The target is a DUF3168 domain-containing protein from Oceanibaculum.

Target sequence: MEQALAAWLLAQLPVAAILGARLYPLVLPQEGQLPAATYQRIGADIEYDLDGPAGLERPLVQIDCWGSSFADARGLAGAIRDALHGYAGPMGDVTVQRIIIEREADEYEAETQLYRCGADYRISVST

Starting nanobody, numbered sequentially along the chain: QVQLQQSGGGLVQAGGSLRLSCAASGRTSSIYASGWFRQAPGKEREFVGGIIFSSGTITYADSVRGRFTISRDDAKATVYLQMNSLKPEDTAVYYCATNVRTPRGRISPENQIWGQGTQVTVSS

The two are predicted to dock like this:
Amino acid sequence: MEQALAAWLLAQLPVAAILGARLYPLVLPQEGQLPAATYQRIGADIEYDLDGPAGLERPLVQIDCWGSSFADARGLAGAIRDALHGYAGPMGDVTVQRIIIEREADEYEAETQLYRCGADYRISVST
Amino acid sequence: QVQLQQSGGGLVQAGGSLRLSCAASGRTSSIYASGWFRQAPGKEREFVGGIIFSSGTITYADSVRGRFTISRDDAKATVYLQMNSLKPEDTAVYYCATNVRTPRGRISPENQIWGQGTQVTVSS
């Protein structure tokens, strides 16, 4: 799922025009260019109906957008949100039914001197 | 509706240059962003470079930075990709893409329009 999401985002021109290819699993590379984004799966619920598993999964994916300024991090986060918000359709080998933003948080990380604009996306997919 | 027509491309020796064009027609005032992707045989389509019209921000993939330049002619609704110092690794089908603004501001596959593709072949 996460790999399909990453490939899908990189094919969205408004995202790619800000991000380039700088979308990484889990952690940023050292001395990489900014703005950049990281993604990680932080949970998943298997959807059950009254008769058992419904073939629906609801992974929770955290996407953090990093920038040397708040405007850069927020601009990237906004483009990603605009691409994902309300999307339903194919995404790699799965079909996305619904995307809900469950959490958004902005932070300045003094140790790295980077701004982080993060969001948790609940992505309902049928397999 | 927006339609895209690509032109340019062809065969060139390594170190050479080509310019690709992507002309938009229809409701071109709704265009928010334009850019280029490429796909080599057996590889995934990859972003090459793009422009966000509202900010004027231009971004390039690291593999083409410093060699490729995006420009636009707003009167012709055309975006250009100037490709210099071409390498055999640049051989691919190049697709222009355009994203259009909707009343809801939503990004979706139907709001991203693709050109027909242009073959670029760089011989060593």
């Amino acid at each position: 799922m996460e790999q399909a999401l990453a490939a899908w985002l990189l094919a969205q021109l408004p995202v790619a025009a800000i991000l380039g290819a700088r979308l990484y699993p889990l952690v940023l590379p050292q001395e990489g260019q900014l703005p950049a984004a990281t993604y990680q799966r932080i949970g998943a619920d298997i959807e059950y109906d009254l008769d058992g598993p419904a073939g629906l999964e609801r992974p929770l994916v955290q996407i953090d957008c990093w920038g040397s300024s708040f405007a850069d991090a927020r601009g990237l986060a906004g483009a990603i949100r605009d691409a994902l918000h309300g999307y339903a359709g194919p995404m790699g080998d799965v079909t996305v039914q619904r995307i809900i933003i469950e959490r958004e948080a902005d932070e300045y990380e003094a140790e790295t001197q980077l701004y982080r604009c993060g969001a948790d996306y609940r992505i309902s997919v049928s397999t | 509706q927006v339609q895209l027509q690509q032109s340019g491309g062809g065969l060139v020796q390594a170190g050479g240059s080509l310019r690709l064009s992507c002309a938009a027609s229809g409701r071109t005032s709704s265009i928010y962003a334009s850019g280029w992707f490429r796909q080599a045989p057996g590889k995934e389509r990859e972003f090459v470079g793009g422009i966000i019209f509202s900010s004027g921000t231009i971004t390039y993939a690291d593999s083409v930075r410093g060699r490729f330049t995006i420009s636009r002619d707003d009167a012709k609704a055309t975006v250009y990709l100037q490709m210099n110092s071409l390498k055999p690794e640049d051989t691919a089908v190049y697709y222009c893409a355009t994203n259009v603004r909707t009343p809801r501001g939503r990004i979706s596959p139907e709001n991203q329009i693709w050109g027909q593709g242009t073959q670029v072949t760089v011989s060593s």

All structures and binding outcomes here are computed predictions, and none has been checked by experiment.

## Mutant 1: S34->I

If you make S34->I in the starting nanobody, predicted binding to the target drops sharply. Binder S34 sits in CDR1 and only grazes target L13, and with isoleucine there the model cannot place the binder reliably. A larger hydrophobic group might seem a natural partner for leucine, but the branched side chain probably needs more room than this position offers. The starting sequence remains the working design.

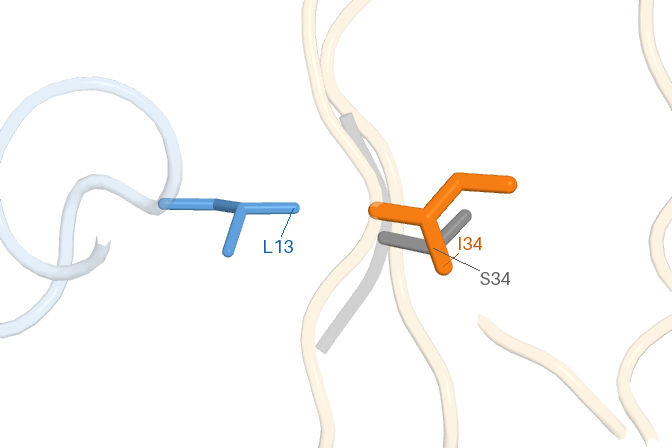
S34->I beside target L13, with the old side chain in gray, the new one in orange and target residues in blue. Each close-up shows one of several predicted models, with close polar atoms joined by dashes; the text goes by what most predictions agree on, which may be fewer bonds.

## Mutant 2: Y32->A

With Y32->A, the binder is predicted to hold the target about as well as before. The CDR1 tyrosine rests against target P14, whereas alanine makes no consistent contact. Losing the ring seems to cost little, perhaps because binder N99 and I107 also cover that proline. The mutation is not kept.

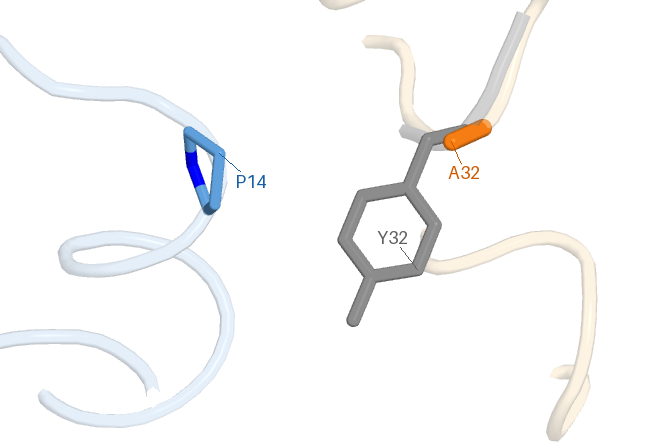
Y32->A with target P14.

## Mutant 3: G35->N + I52->T

With G35->N + I52->T in place, the modelled binding is much worse, and no dependable pose emerges. In the working design, G35 of CDR1 brushes target L13 and I52 of CDR2 lies against target A17. Asparagine adds a polar group where there was no side chain, while threonine shrinks a hydrophobic contact and introduces a hydroxyl. Either could be unwelcome on this nonpolar patch, and the pair cannot tell us which matters.

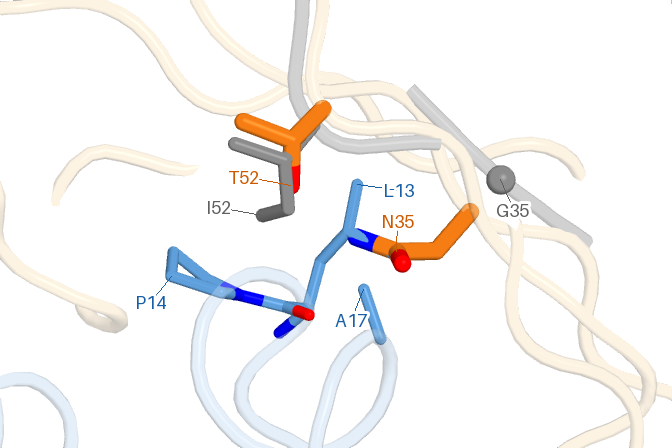
G35->N + I52->T laid onto the working design's pose, with target L13, P14 and A17.

## Mutant 4: Q112->L

The complex bearing Q112->L is predicted to be far looser than that of the working design. Q112, in CDR3, hydrogen-bonds to the backbone of target A11 and L13 and leans on target Q12 and L13. Leucine is similar in bulk but has no amide to offer those backbone groups, and the mutant finds no convincing placement. This suggests that the hydrogen bonds help fix the binder in position, so the glutamine stays.

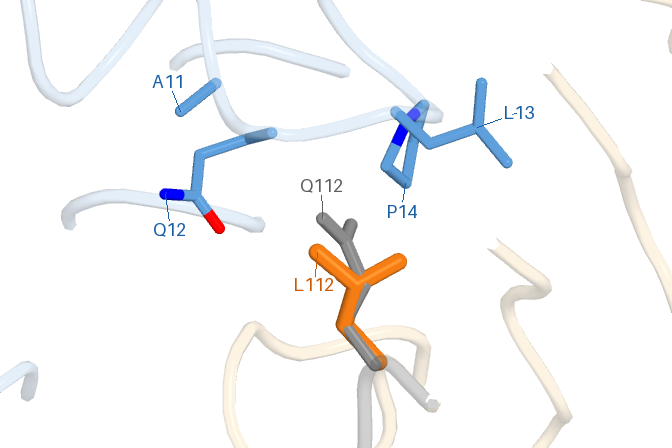
Q112->L with target A11, Q12, L13 and P14.

## Mutant 5: G35->F

Make G35->F, and computed binding falls steeply. The glycine's light touch on target L13 gives way to a complex that the model cannot settle. Phenylalanine is hydrophobic, so polarity cannot be the problem here. More likely, the absence of a side chain at binder position 35 lets the target helix approach closely, and a ring blocks that approach.

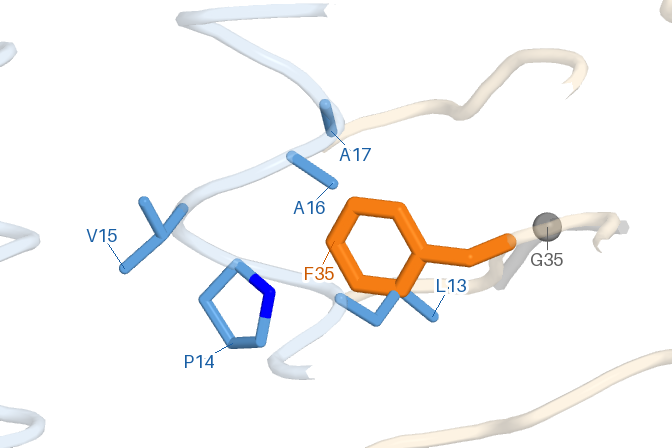
G35->F laid onto the working design's pose, with target residues L13 through A17.

## Mutant 6: I52->W + Q112->L

With I52->W + Q112->L, the binder is expected to grip the target far less well. Its pose becomes uncertain, leaving no support for either the CDR2 contact with target A17 or the CDR3 hydrogen bonds to target A11 and L13. Q112->L alone already causes a large predicted loss. We therefore learn little about tryptophan at 52, except that it does not rescue that loss.

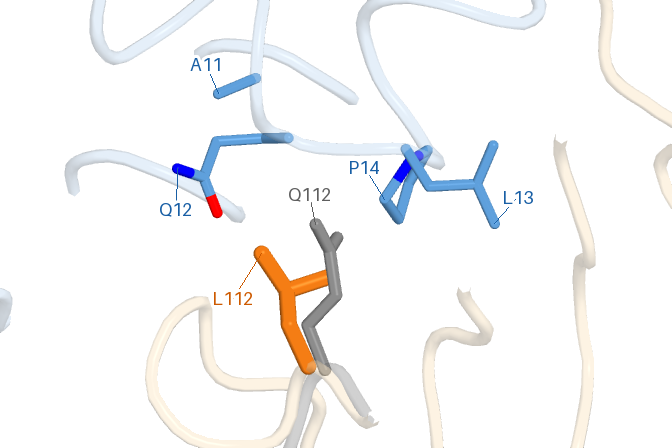
Q112->L in the double mutant, laid onto the working design's pose, with target A11, Q12, L13 and P14.

## Mutant 7: N99->W

Once N99->W is in place, the binder is predicted to bind worse. N99 of CDR3 sits against target P14, and the tryptophan version has no trustworthy pose. Aromatic rings often stack well on proline, but they need the space and orientation to do so. The large indole may not fit at a proline that binder Y32 and I107 already touch. The working design is still the starting sequence.

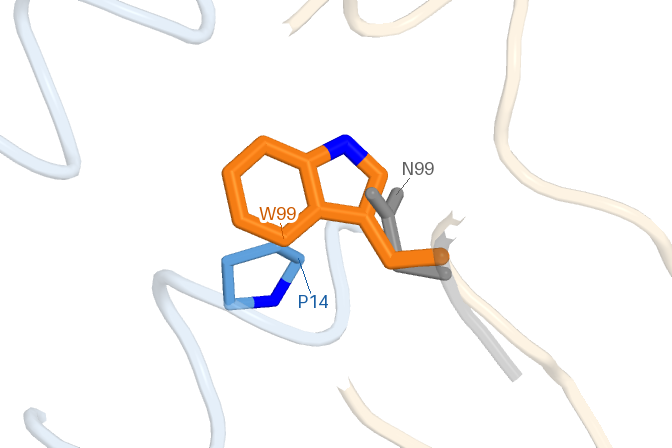
N99->W with target P14.

## Mutant 8: G35->E + G50->N

The modelled complex with G35->E + G50->N is much weaker than with the working design. Both binder glycines, one in CDR1 and one in CDR2, just reach target L13, and replacing them leaves the binding mode unresolved. A charge and an amide near a leucine would give up water with no obvious partner in return. Crowding at 35, as suspected for phenylalanine, could also be enough, so the two effects remain entangled.

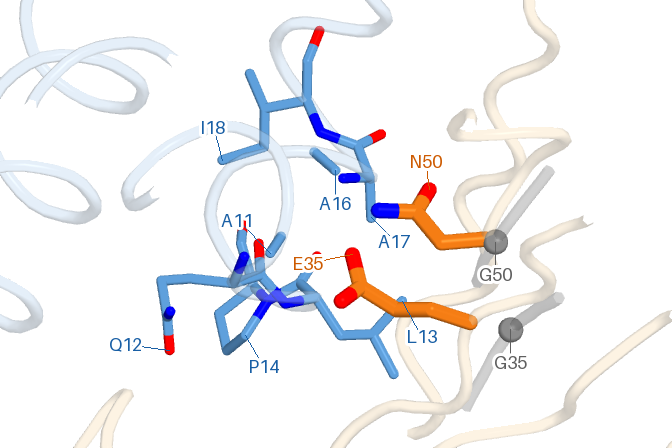
G35->E + G50->N laid onto the working design's pose, with target A11 through P14 and A16 through I18.

## Mutant 9: T57->R

If you make T57->R, predicted binding goes up. The CDR2 threonine has no lasting contact with the target, while the longer arginine reaches lightly to target A17, I18, P35 and D72. Its positive charge may suit D72, although the contact is too faint to call a salt bridge. Elsewhere, binder P109 takes up packing against target Q12 as binder Q112 gives it up. Extra reach at the rim is a plausible reason for the gain, and this mutant becomes the working design.

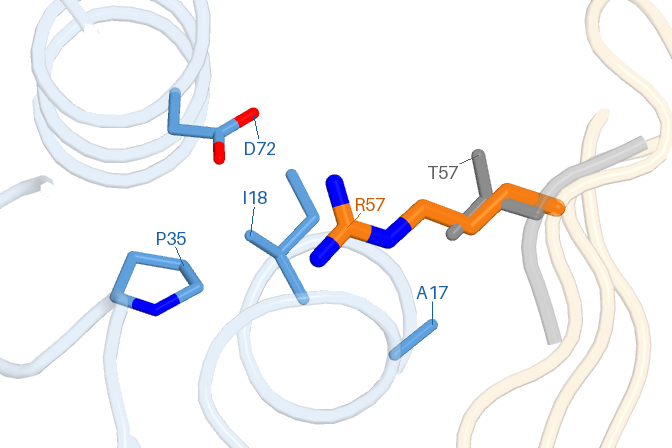
T57->R with target A17, I18, P35 and D72.

## Mutant 10: T59->I

With T59->I, the binder is predicted to hold the target far less tightly than the working design does. T59 of CDR2 both presses against target A17 and hydrogen-bonds to its backbone. Isoleucine keeps the branched shape but replaces the hydroxyl with a larger nonpolar group, and the model loses track of the pose. As at binder Q112, extra hydrophobic surface appears to be a poor substitute for a hydrogen bond to the target backbone.

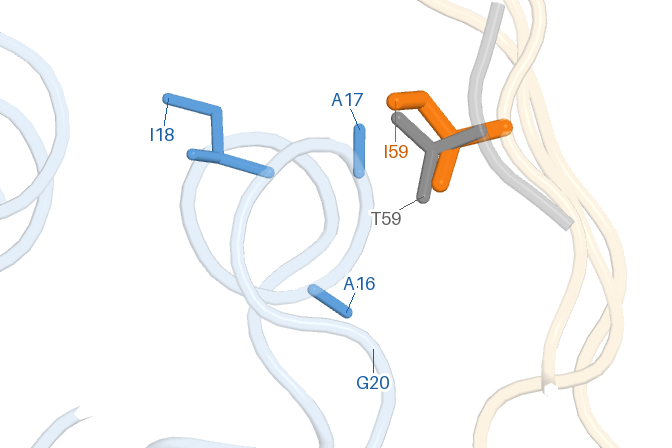
T59->I with target A16, A17, I18 and G20.

## Mutant 11: G50->D

With G50->D in place, computed binding is much poorer. Binder G50 skims target L13 and A17, and the aspartate mutant cannot be docked with any assurance. Neither target side chain can pair with a carboxylate, so the likely cost is burying a charge against a nonpolar surface. This result does not tell us whether an uncharged side chain would fit.

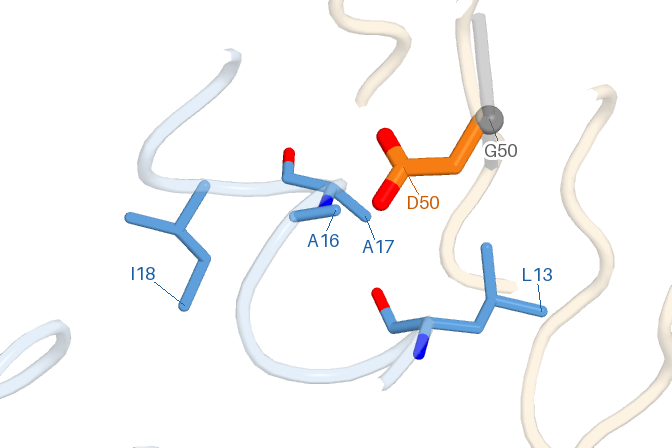
G50->D laid onto the working design's pose, with target L13, A16, A17 and I18.

## Mutant 12: I52->L + T98->S

The complex bearing I52->L + T98->S is predicted to be tighter than that of the working design. Binder L52 lies against target A17 and I18, as I52 now does, and S98 in CDR3 grazes target L13 just as the threonine does. The contacts therefore do not explain the gain. Both mutations remove branching next to the backbone, which might ease the fit, but neither can be credited separately. Both join R57 in the working design.

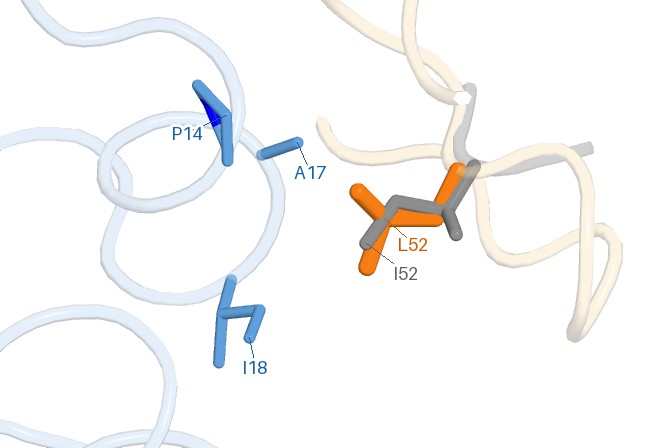
I52->L with target P14, A17 and I18.

## Mutant 13: P109->V + Q112->Y

Make P109->V + Q112->Y, and predicted binding goes down by a wide margin, with no stable placement on the target. In the working design, CDR3 residue P109 nestles against target W8 and Y87, while Q112 bonds to the backbone of target A11 and L13. Valine gives up proline's rigid ring, and tyrosine is unlikely to reproduce the geometry of the glutamine amide. Given the earlier Q112->L result, position 112 is the stronger suspect, though valine may contribute.

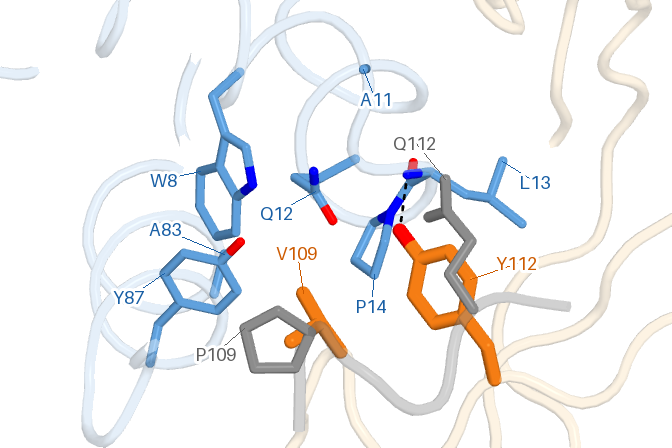
P109->V + Q112->Y with target W8, A11 through P14, A83 and Y87.

## Mutant 14: Y32->F + G35->P

With Y32->F + G35->P, the binder is expected to bind far more weakly. The model no longer positions it reliably, so the contacts of binder Y32 with target P14 and binder G35 with target L13 cannot be followed. Phenylalanine removes only a hydroxyl from a position that earlier tolerated alanine. Proline is the likelier cause, since it adds bulk at 35 and removes a backbone NH from a strand of the nanobody.

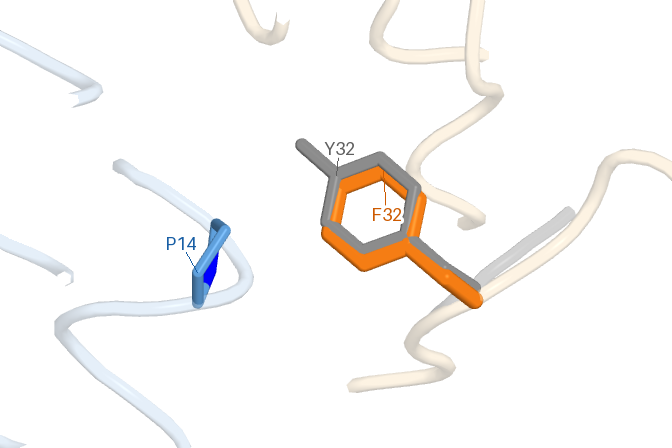
Y32->F from the double mutant, with target P14.

## Mutant 15: G50->M + P109->Y

With G50->M + P109->Y in place, predicted binding is about the same, although the pose shifts. Binder M50 packs against target L13 and A17, which glycine only skims, while Y109 fails to keep the proline's hold on target W8 and Y87.

The shift brings binder F37 onto target A16, and binder F47 and A97 onto target L13. In exchange, binder Y32 leaves target P14, binder A33 leaves target L13, and binder F47 leaves target G20. Gains and losses may roughly cancel. Position 50 can evidently accept a flexible hydrophobic side chain in this setting, which supports charge as the trouble with aspartate. Neither mutation is carried forward.

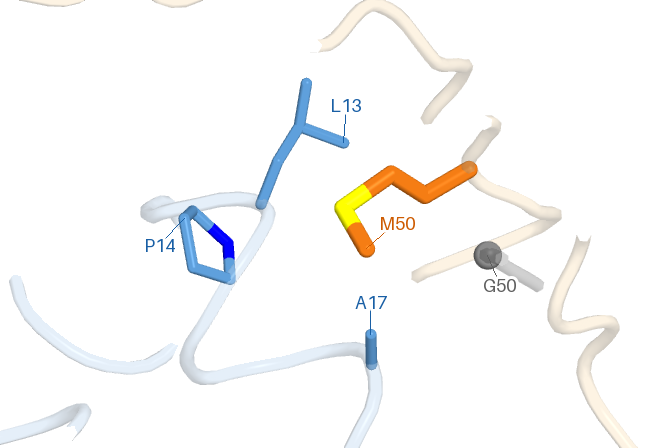
G50->M with target L13, P14 and A17.

## Mutant 16: R57->V + S98->V

The complex with R57->V + S98->V is computed to be looser than with the working design. By now binder R57 packs against target I18, though it also lies near the like charge of target R22. Valine loses touch with the target, and binder I107 also loses its contact with target D82. V98 grazes target L13 much as serine does.

Any relief from charge repulsion is apparently outweighed. The result fits a benefit from reach at 57, but restoring a branched residue at 98 could matter too. R57 and S98 stay.

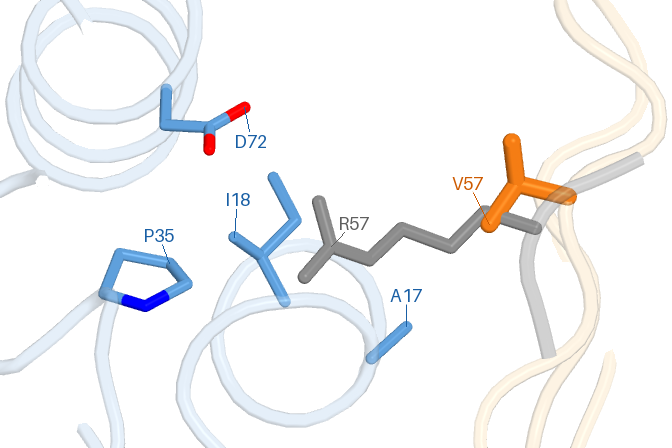
R57->V with target A17, I18, P35 and D72.

## Mutant 17: I51->S + N99->H

If you make I51->S + N99->H, modelled binding improves. In CDR2, I51 has no regular target contact, whereas S51 just reaches target A17. In CDR3, H99 keeps the asparagine's contact with target P14. Several other contacts appear: binder L52 meets target P14, binder I107 meets target A79, and binder Q112 packs against target L13.

Histidine may offer the proline a flat ring without the bulk of tryptophan, and serine may let CDR2 settle closer. Their contributions cannot be separated, and both enter the working design.

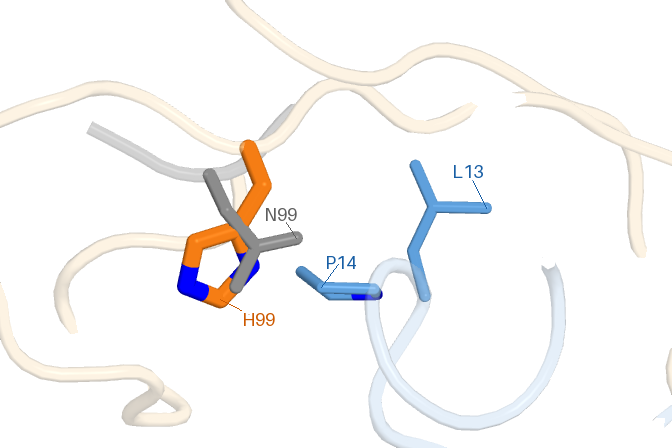
N99->H with target L13 and P14.

## Mutant 18: G35->S + P109->N

With G35->S + P109->N, the binder is predicted to hold the target much less well, and its pose is again unresolved. Binder G35 lightly touches target L13, and binder P109 rests against target W8, Q12 and Y87. Asparagine is a more flexible, more polar partner for those aromatic rings, while even serine may crowd position 35. Every mutant that replaces G35 has fared badly, but only phenylalanine was tried alone, so either mutation could be responsible here.

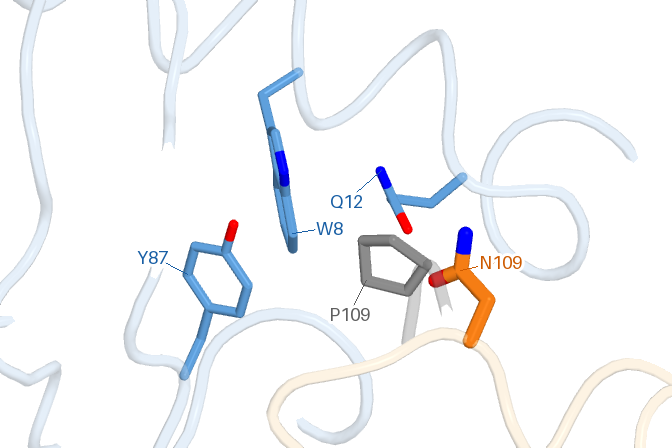
P109->N with target W8, Q12 and Y87.

## What this target wants from a binder

The best design overall is mutant 17, which carries I51->S + I52->L + T57->R + T98->S + N99->H. It is predicted to bind far better than the starting nanobody, with a confidently modelled interface.

Final sequence: QVQLQQSGGGLVQAGGSLRLSCAASGRTSSIYASGWFRQAPGKEREFVGGSLFSSGRITYADSVRGRFTISRDDAKATVYLQMNSLKPEDTAVYYCASHVRTPRGRISPENQIWGQGTQVTVSS

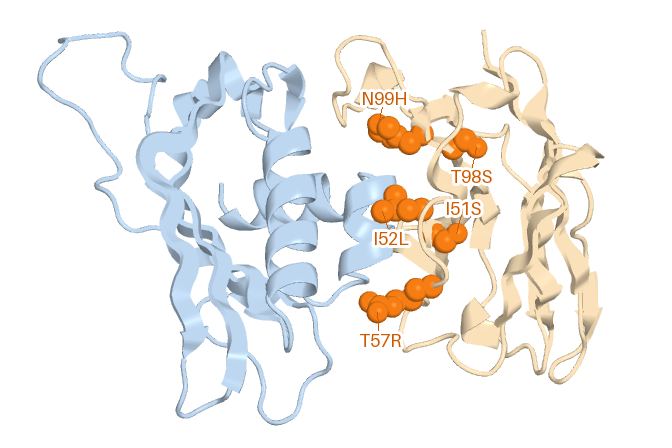
The whole final complex, with the target in pale blue, the binder in pale orange and side chains that differ from the start as orange spheres.

The predictions favor a close, largely hydrophobic fit over the target's helical residues from A11 to I18, held by hydrogen bonds to its backbone. The best-supported anchors are binder Q112, bonding to target A11 and L13, and binder T59, bonding to target A17. Keep the amide and the hydroxyl, since a hydrophobic replacement at either position causes a large predicted loss.

Around them, binder A33 and framework F37 cover target L13, with F37 also on target A11, and framework F47 covers target A16 and G20. Medium-sized side chains seem to suit target P14: binder L52, which also meets target A17 and I18, and binder H99. Binder Y32 touches P14 too but appears dispensable. CDR3 extends the interface through I107 on target P14, A79, D82 and A83, P109 on target W8, Q12 and Y87, and a hydrogen bond from R106 to the backbone of target H85. Arginine is favored at binder position 57, although it is not among the final design's firm contacts. Framework R65 lies near target R22, a possible repulsion that remains untested.

The predictions also favor keeping binder S34 and G35 small, with serines at 51 and 98 supported only alongside their partner mutations. They argue against tryptophan at 99 and aspartate at 50, where methionine is tolerated in a double mutant with a shifted pose but brings no net gain.